# Mutating a nanobody against a Domibacillus DUF4352 protein

The target is a DUF4352 domain-containing protein from Domibacillus, or possibly one domain of it.

Target sequence: MKRLSLMIALLLAAGCSNNASLETINKEPAAAAKTETAVETTEAAAVLYVPNPQVTDDQTLVKENETVSDGKGELTLLRYQSADEQVQVGPVQMTLNEAKVMHFTPDYSMIDFFHMYTHDEQFDFVKVNVTFKNTSDEPVKFNPVAHLKTSTGEMKTWEDDFYLEELAGTLEPGERKSGSMGFIVEKGETIEWIGLLTSDAVNGKNEIIEQGKNVRLDF

Starting nanobody, numbered sequentially like the target: QVQLVETGGGLVQPGGSLRLSCAASGFNFRNYRMGWARQVPGKGLEWVSYIKPNGRTSYQDSVKGRFTISRDNAKSTVYLQMNSLKPEDTAVYYCATRSYSGGIPSDDISWGQGTQVTVSS

The two are predicted to dock like this:
Amino acid sequence: MKRLSLMIALLLAAGCSNNASLETINKEPAAAAKTETAVETTEAAAVLYVPNPQVTDDQTLVKENETVSDGKGELTLLRYQSADEQVQVGPVQMTLNEAKVMHFTPDYSMIDFFHMYTHDEQFDFVKVNVTFKNTSDEPVKFNPVAHLKTSTGEMKTWEDDFYLEELAGTLEPGERKSGSMGFIVEKGETIEWIGLLTSDAVNGKNEIIEQGKNVRLDF
Amino acid sequence: QVQLVETGGGLVQPGGSLRLSCAASGFNFRNYRMGWARQVPGKGLEWVSYIKPNGRTSYQDSVKGRFTISRDNAKSTVYLQMNSLKPEDTAVYYCATRSYSGGIPSDDISWGQGTQVTVSS
Repeated sequence: MKRLSLMIALLLAAGCSNNASLETINKEPAAAAKTETAVETTEAAAVLYVPNPQVTDDQTLVKENETVSDGKGELTLLRYQSADEQVQVGPVQMTLNEAKVMHFTPDYSMIDFFHMYTHDEQFDFVKVNVTFKNTSDEPVKFNPVAHLKTSTGEMKTWEDDFYLEELAGTLEPGERKSGSMGFIVEKGETIEWIGLLTSDAVNGKNEIIEQGKNVRLDF
Repeated sequence: QVQLVETGGGLVQPGGSLRLSCAASGFNFRNYRMGWARQVPGKGLEWVSYIKPNGRTSYQDSVKGRFTISRDNAKSTVYLQMNSLKPEDTAVYYCATRSYSGGIPSDDISWGQGTQVTVSS
């Protein structure tokens, strides 16, 4: 197993067409050269939010106690704070853009997905939105939210996230990522603040460049 | 310990179908991208398909429209439905996932033992 795994890993790394290959293709001039009109429209005017497949779109939900709905369910905003909280972890510059506490009633079609996270048919959760960039000329491995804690005493890990946007991973030189993570919380007590702990920034040889940092957001 | 066990391979005639299954254990399956790769006789290993934790998929061009990857998080299982099989699909098929250390994905890939698919008259 180990010897086969090592040989297979080397072959896959050399010819892999996973995220790295797709991201490389997206960066190549082919998108700029092939369809001048369509590519320009996509790049200049319509670079859009990509909806999460499991969670109701909350882009317009910025006022407490308002509700939005789509085919995935219904969200009510309980707490909201826009922010521009920045942190540097080695070569990674990260910004916490906003956080929300929301009440979610998933549509019936989403029950099987959320059953893996909670027994409840509706629940409260914390959503954080982050942007982060590798400012170096070397690859760096990073997870923007390794842990999240709440003022109410809850502790979450990256494995509790249900947005599943694959934010953690290798950042190529100059690469920027943005997205959301979501963590189910207990109902009842008002959350007054959250704390995020990033992962360490780690180089391609799995050596720690810098230990992870805390970011706090008060609602 | 990460364990991946493939089943569902066998001998099938051209134009036939097979469904491969990969039972996973030893990690929190729902957070991991899962994939299939194959080793074609006389050639190296090539990726076939992967499925992201959120259900989005990607396919090698030669299998698009014929193969469908899916996952069942409750059963910690990933599937590959293979339709319209061709002799060139003959290979050992491997299930794969990326490993994590300290909440950061590594470049190391965990593999199953493989299952033989043979497409022959």

All structures and mutation effects described here came from computational prediction, not from measurement.

## 1. D107->G/I109->S

As a result of D107->G/I109->S, much of the predicted affinity was lost. In the parent, D107 of CDR3 formed a salt bridge with target K141, while I109 had no stable contact. The variant could not be placed on the target with confidence. Losing the aspartate may have mattered, but glycine and serine could also have loosened the loop. The starting design remained the parent.

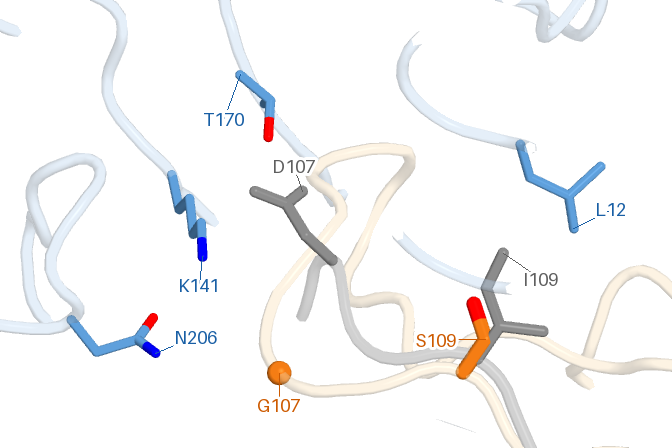
D107->G/I109->S laid onto the parent's pose near target K141 and T170, with old side chains gray, new ones orange and target residues blue. In every panel, a dashed line is a polar contact in that particular model; the text follows the consensus of the predictions, so the two can differ.

## 2. Y32->F/Y50->L

Y32->F/Y50->L likely left complex formation about unchanged. In CDR1, F32 rested against target W158 as the tyrosine had, suggesting that the hydroxyl added little. In CDR2, L50 reached target L12, where Y50 had had no regular partner. As the pose moved, binder D107 traded its salt bridge for a hydrogen bond to target T170, so that bridge appeared replaceable. Neither mutation was kept.

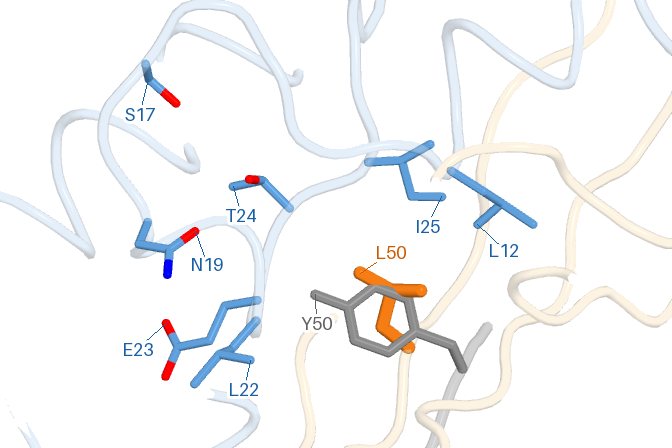
Y50->L with target L12, L22, I25 and their neighbors.

## 3. P53->M/G103->W

With P53->M/G103->W, the binder was predicted to grip the target about the same. M53 in CDR2 kept the proline's contacts with target L164 and E166. In CDR3, the tryptophan gave up glycine's backbone hydrogen bond to target N143 and spread over a patch including target K141, F142 and W158. Meanwhile, binder Y100 left target W158 and binder I104 left target K141, so gains and losses may have canceled. The parent stayed.

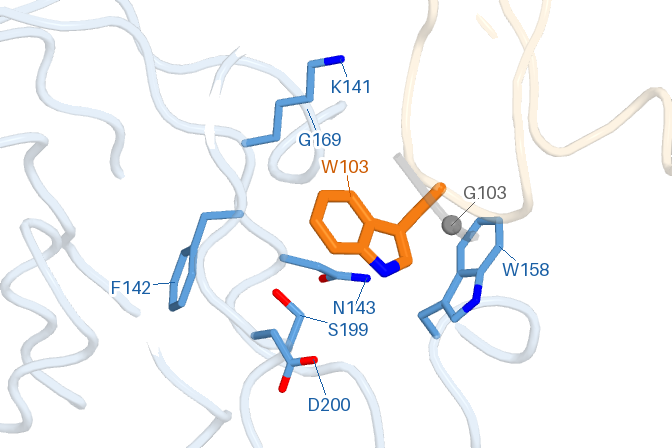
G103->W near target F142, N143 and W158, with the old binder laid onto the new pose.

## 4. S58->T/I104->V

As a result of S58->T/I104->V, predicted affinity fell. Neither residue at CDR2 position 58 held a lasting contact. In CDR3, valine stayed against target K141 but exchanged target S199 for V202, and neighboring binder P105 slipped off target A168. The side chain, one carbon shorter, may have filled this site less well, though the threonine could have contributed. Both were dropped.

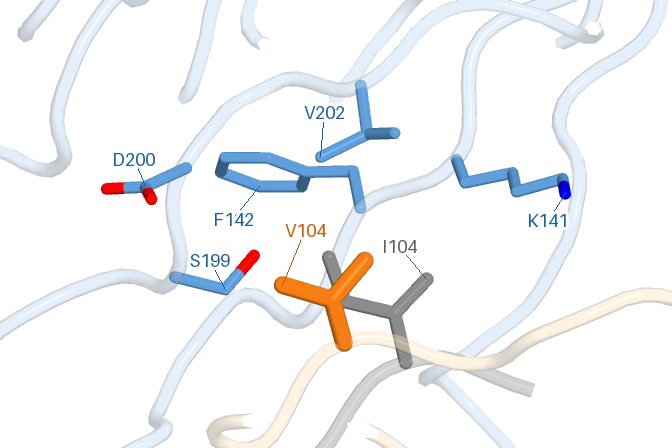
I104->V with target K141, S199 and V202.

## 5. Y32->M/R56->I

Y32->M/R56->I likely favored complex formation. In CDR2, R56 had hydrogen-bonded to the backbone of target P51 and leaned on target P53. Isoleucine kept only the latter contact, plausibly a good match for a nonpolar proline ring. In CDR1, M32 lost the tyrosine's contact with target W158, but in the shifted pose binder N28 gained a hydrogen bond to target E159. Neither mutation could be credited alone, and the pair became the new parent.

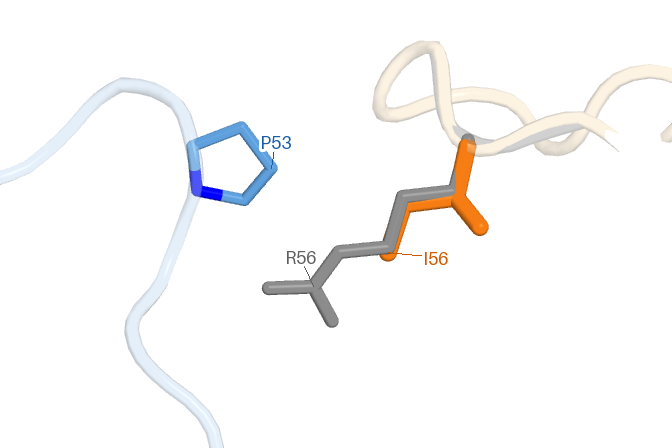
R56->I beside target P53, with the old binder laid onto the new pose.

## 6. R33->E/P53->R

With R33->E/P53->R, the binder was predicted to grip the target far worse. R33 in CDR1 had formed a salt bridge with target E166, and binder P53 had sat against target L164 and E166. No reliable pose emerged for the variant. Reversing the charge at 33 could have turned attraction into repulsion, and arginine may have fitted poorly in the proline's place. The parent was retained.

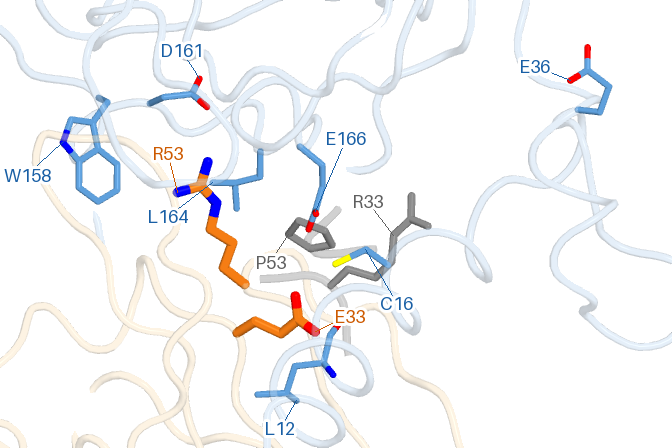
R33->E/P53->R with target residues including L164 and E166.

## 7. I56->L/S99->D

As a result of I56->L/S99->D, some affinity was predicted to be lost. Leucine did not maintain the contact with target P53, and CDR3 position 99 had no consistent partner before or after. Binder N28 also lost its hydrogen bond to target E159, and binder I104 left target F142. Leucine branches farther from the backbone and may have fitted less well, or the added charge may have disturbed CDR3. The variant was set aside.

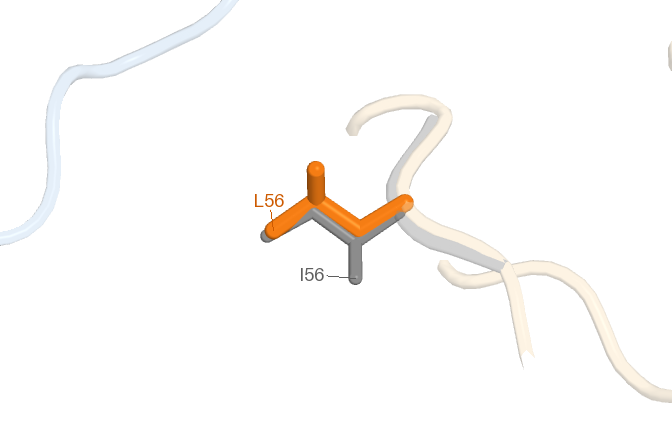
I56->L with the old binder laid onto the new pose and no target residue close enough to draw.

## 8. K52->R/D108->E

K52->R/D108->E likely favored complex formation. In CDR2, lysine had only rested against target E166, whereas arginine added a salt bridge, its broad guanidinium group being well suited to a carboxylate. In CDR3, D108 had grazed target R3, and E108 made no persistent contact. The pose adjusted, and binder R33 gained a hydrogen bond to the backbone of target I25. The new bridge was a plausible cause, though it was not isolated. This variant became the parent.

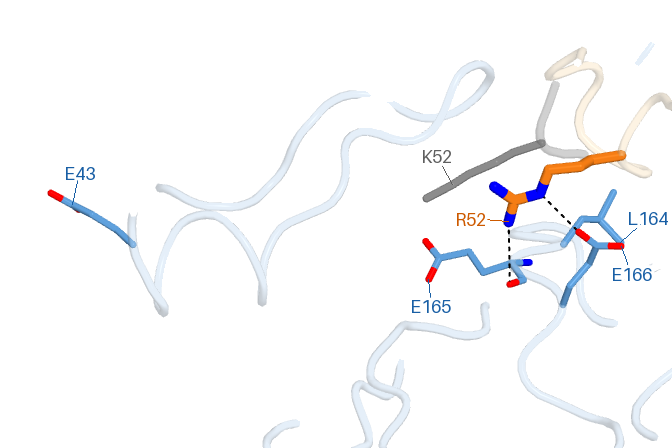
K52->R with target L164, E165 and E166.

## 9. R52->H/D107->T

With R52->H/D107->T, the modelled grip on the target was far worse. The mutations replaced the arginine bridging to target E166 and the aspartate that now hydrogen-bonded to target T170, and the variant had no dependable placement. Histidine is shorter and mostly neutral, making it a doubtful substitute for arginine. Removing D107 had also accompanied a large loss in variant 1, so either change could have been responsible. Neither was carried forward.

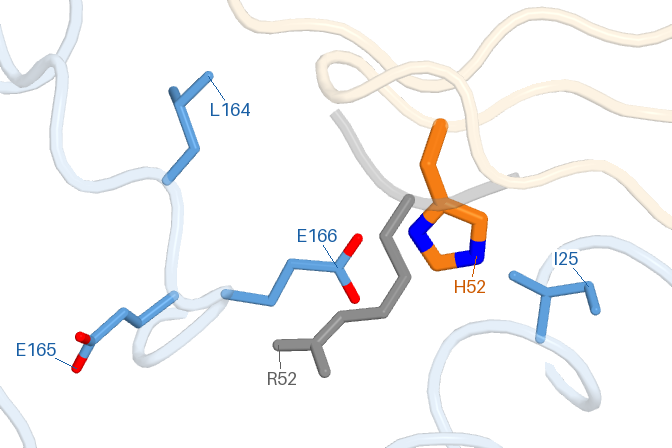
R52->H with target I25, L164 and E166.

## 10. I104->V/I109->V

As a result of I104->V/I109->V, predicted affinity declined. Binder I104 had lain across target K141, F142, G169 and S199, and valine lost F142 and S199. Farther along CDR3, position 109 moved from target L22 to I25, while binder R33 lost its hydrogen bond to target I25. Together with variant 4, this suggested that position 104 benefits from isoleucine's extra reach. The parent stayed.

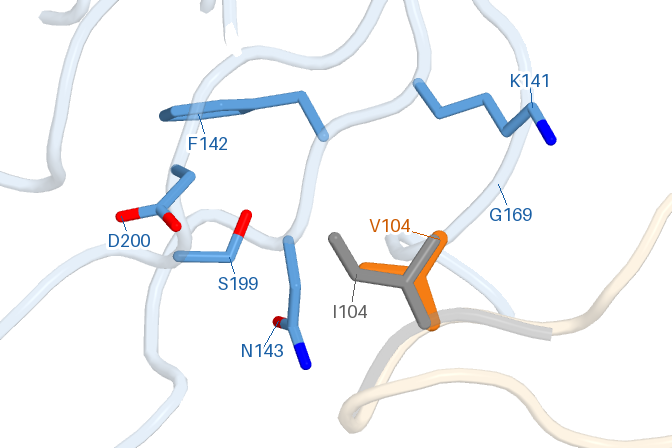
I104->V with target K141, F142, G169 and S199.

## 11. R30->Y/P53->R

R30->Y/P53->R likely disfavored complex formation strongly. R30 in CDR1 had hydrogen-bonded to the backbones of target M116 and E159 and rested on target Y117, all in helices. Tyrosine cannot reproduce arginine's spread of hydrogen-bond donors. Binder P53, next to target L164 and E166, was again replaced by arginine, so the blame could not be divided. The binding pose became uncertain, and both mutations were discarded.

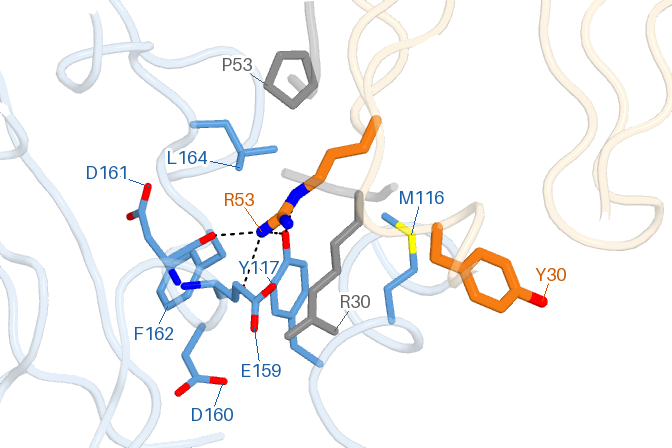
R30->Y/P53->R with target M116, Y117, E159 and L164.

## 12. G103->F/I104->E

With G103->F/I104->E, the binder was expected to grip the target far worse. F103 lost the backbone hydrogen bond to target N143, instead touching target H147 and L197 and bonding backbone to backbone with target D200. E104 gave up the isoleucine's contacts and brought a negative charge close to that same aspartate. Since a bulky residue at 103 had been tolerated in variant 3, repulsion and lost packing at 104 were the likelier explanation. The parent was unchanged.

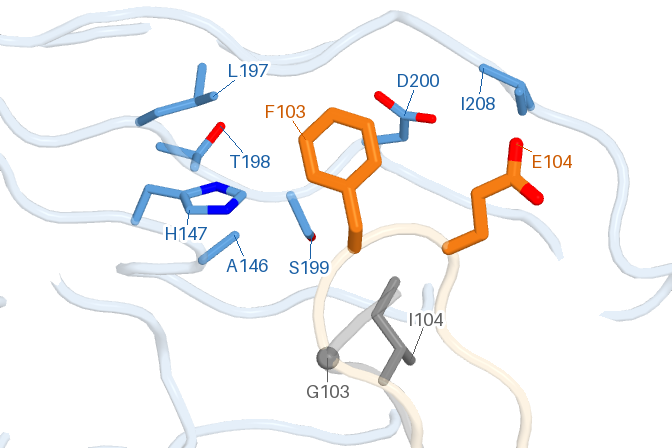
G103->F/I104->E near target H147, L197 and D200, with the old binder laid onto the new pose.

## 13. P53->M/G103->Q

As a result of P53->M/G103->Q, predicted affinity dropped sharply. M53 preserved the contacts with target L164 and E166. Q103 kept the backbone hydrogen bond to target N143, added one to target H147, and touched target A146, W158 and S199. The pose shifted and binder R33 lost its bond to target I25, but the contacts did not readily explain so large a fall. The variant was not kept.

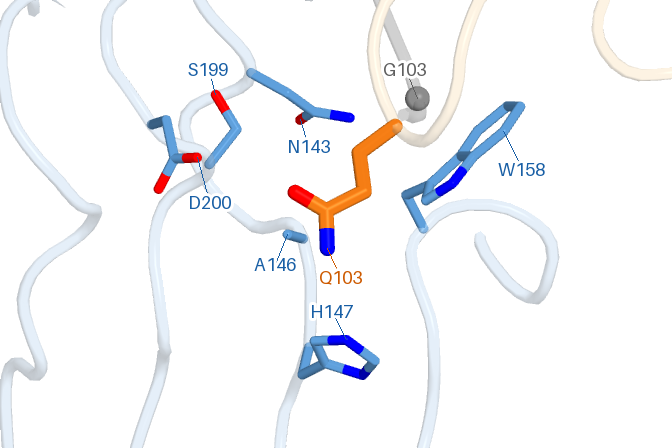
G103->Q with target N143, H147, W158 and S199.

## 14. R33->E/P53->R

R33->E/P53->R, this time on the parent from variant 8, likely disfavored complex formation by a wide margin. Here binder R33 both bridged to target E166 and hydrogen-bonded to the backbones of target I25 and N26, roles that glutamate is poorly equipped to fill. The proline against target L164 and E166 was gone too, and again no trustworthy pose appeared. Having R52 beside target E166 did not rescue the pair, and the parent stayed.

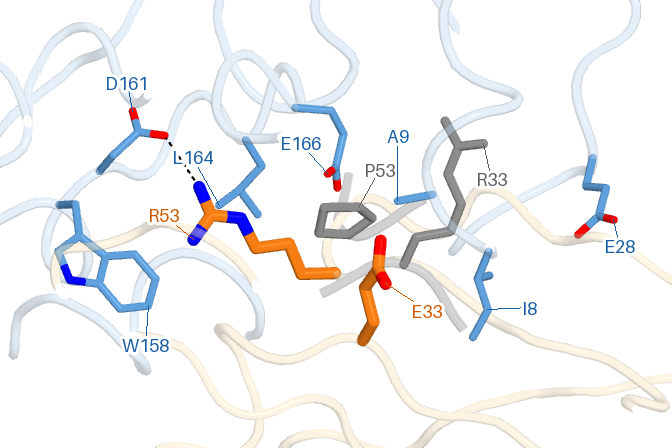
R33->E/P53->R with target W158, D161, L164 and E166.

## 15. N28->F/G102->K

With N28->F/G102->K, the binder's predicted grip was far worse. In CDR1, phenylalanine exchanged the hydrogen bond to target E159 for packing against target W158 and E159. CDR3 position 102 had no steady partner either way, and binder R33 again lost its bond to target I25. A nonpolar ring may have suited the glutamate poorly, or replacing glycine may have restricted the loop. Both mutations were dropped.

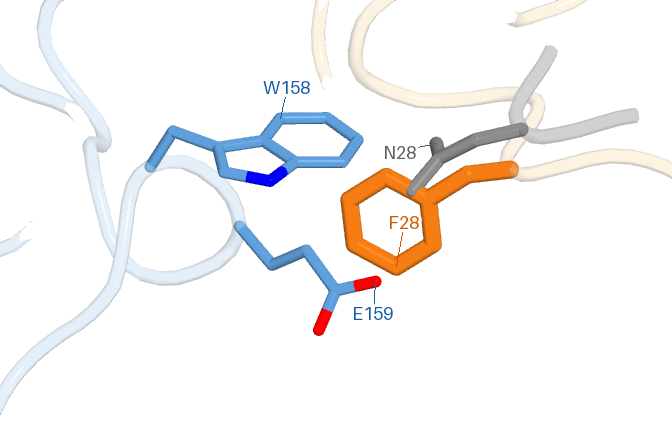
N28->F with target W158 and E159.

## 16. N31->D/S58->F

As a result of N31->D/S58->F, a large amount of predicted affinity was lost. Binder N31 had rested on target W158, and binder S58 had only brushed target P29. The variant could not be positioned reliably. Aspartate may have been repelled by target E159 and D161, or phenylalanine may have crowded the edge of the interface. The parent was retained.

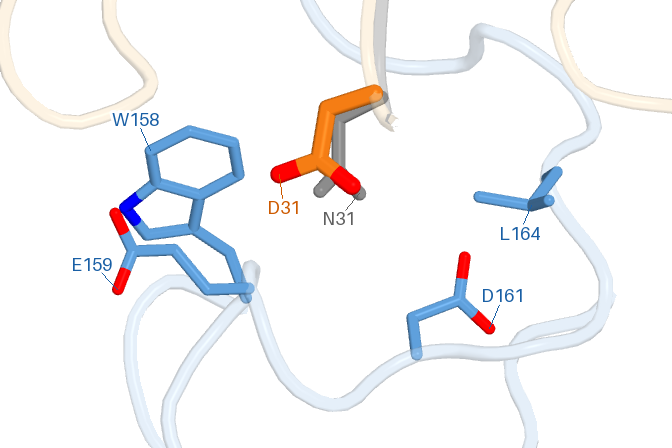
N31->D near target W158, E159 and D161, with the variant laid onto the parent's pose.

## What this target wants from a binder

The best design was variant 8, carrying Y32->M/K52->R/R56->I/D108->E. It was predicted to bind far better than the start, with moderate confidence in the interface.

Final sequence: QVQLVETGGGLVQPGGSLRLSCAASGFNFRNMRMGWARQVPGKGLEWVSYIRPNGITSYQDSVKGRFTISRDNAKSTVYLQMNSLKPEDTAVYYCATRSYSGGIPSDEISWGQGTQVTVSS

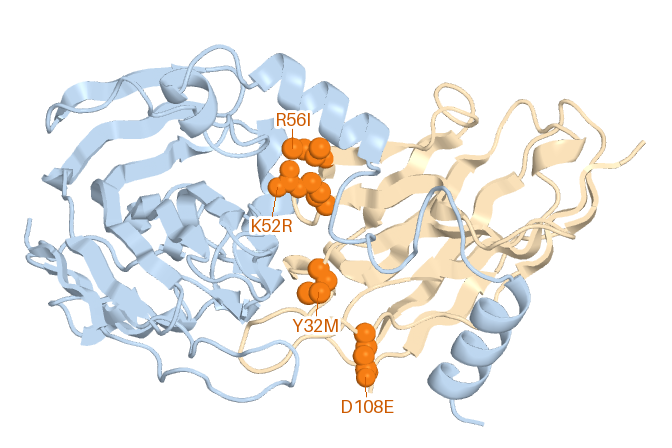
The final complex, with the target pale blue, the binder pale orange and side chains that differ from the start as orange spheres.

Because mutations came in pairs, the preferences at single positions are inferences. The predictions favor positive charges and hydrogen-bond donors facing the target's acidic residues. Arginines at binder positions 33 and 52 bridge to target E166, with R33 also holding the backbone of target I25 and N26. In CDR1, R30 bonds to the backbones of target M116 and E159, and neutral asparagines at 28 and 31 meet target E159 and W158.

Elsewhere, the predictions favor well-fitted nonpolar side chains: binder I56 against target P53, binder P53 against target L164, and binder I104 across target K141, F142, G169 and S199. They also support keeping binder G103, whose backbone bonds to target N143, and binder D107, which bonds to target T170.

They argue against acidic residues at binder positions 31, 33 and 104, valine at 104, histidine at 52 and arginine at 53. Extra contacts alone were a poor guide, since larger side chains at binder positions 28 and 103 touched more of the target without any of those variants improving predicted binding.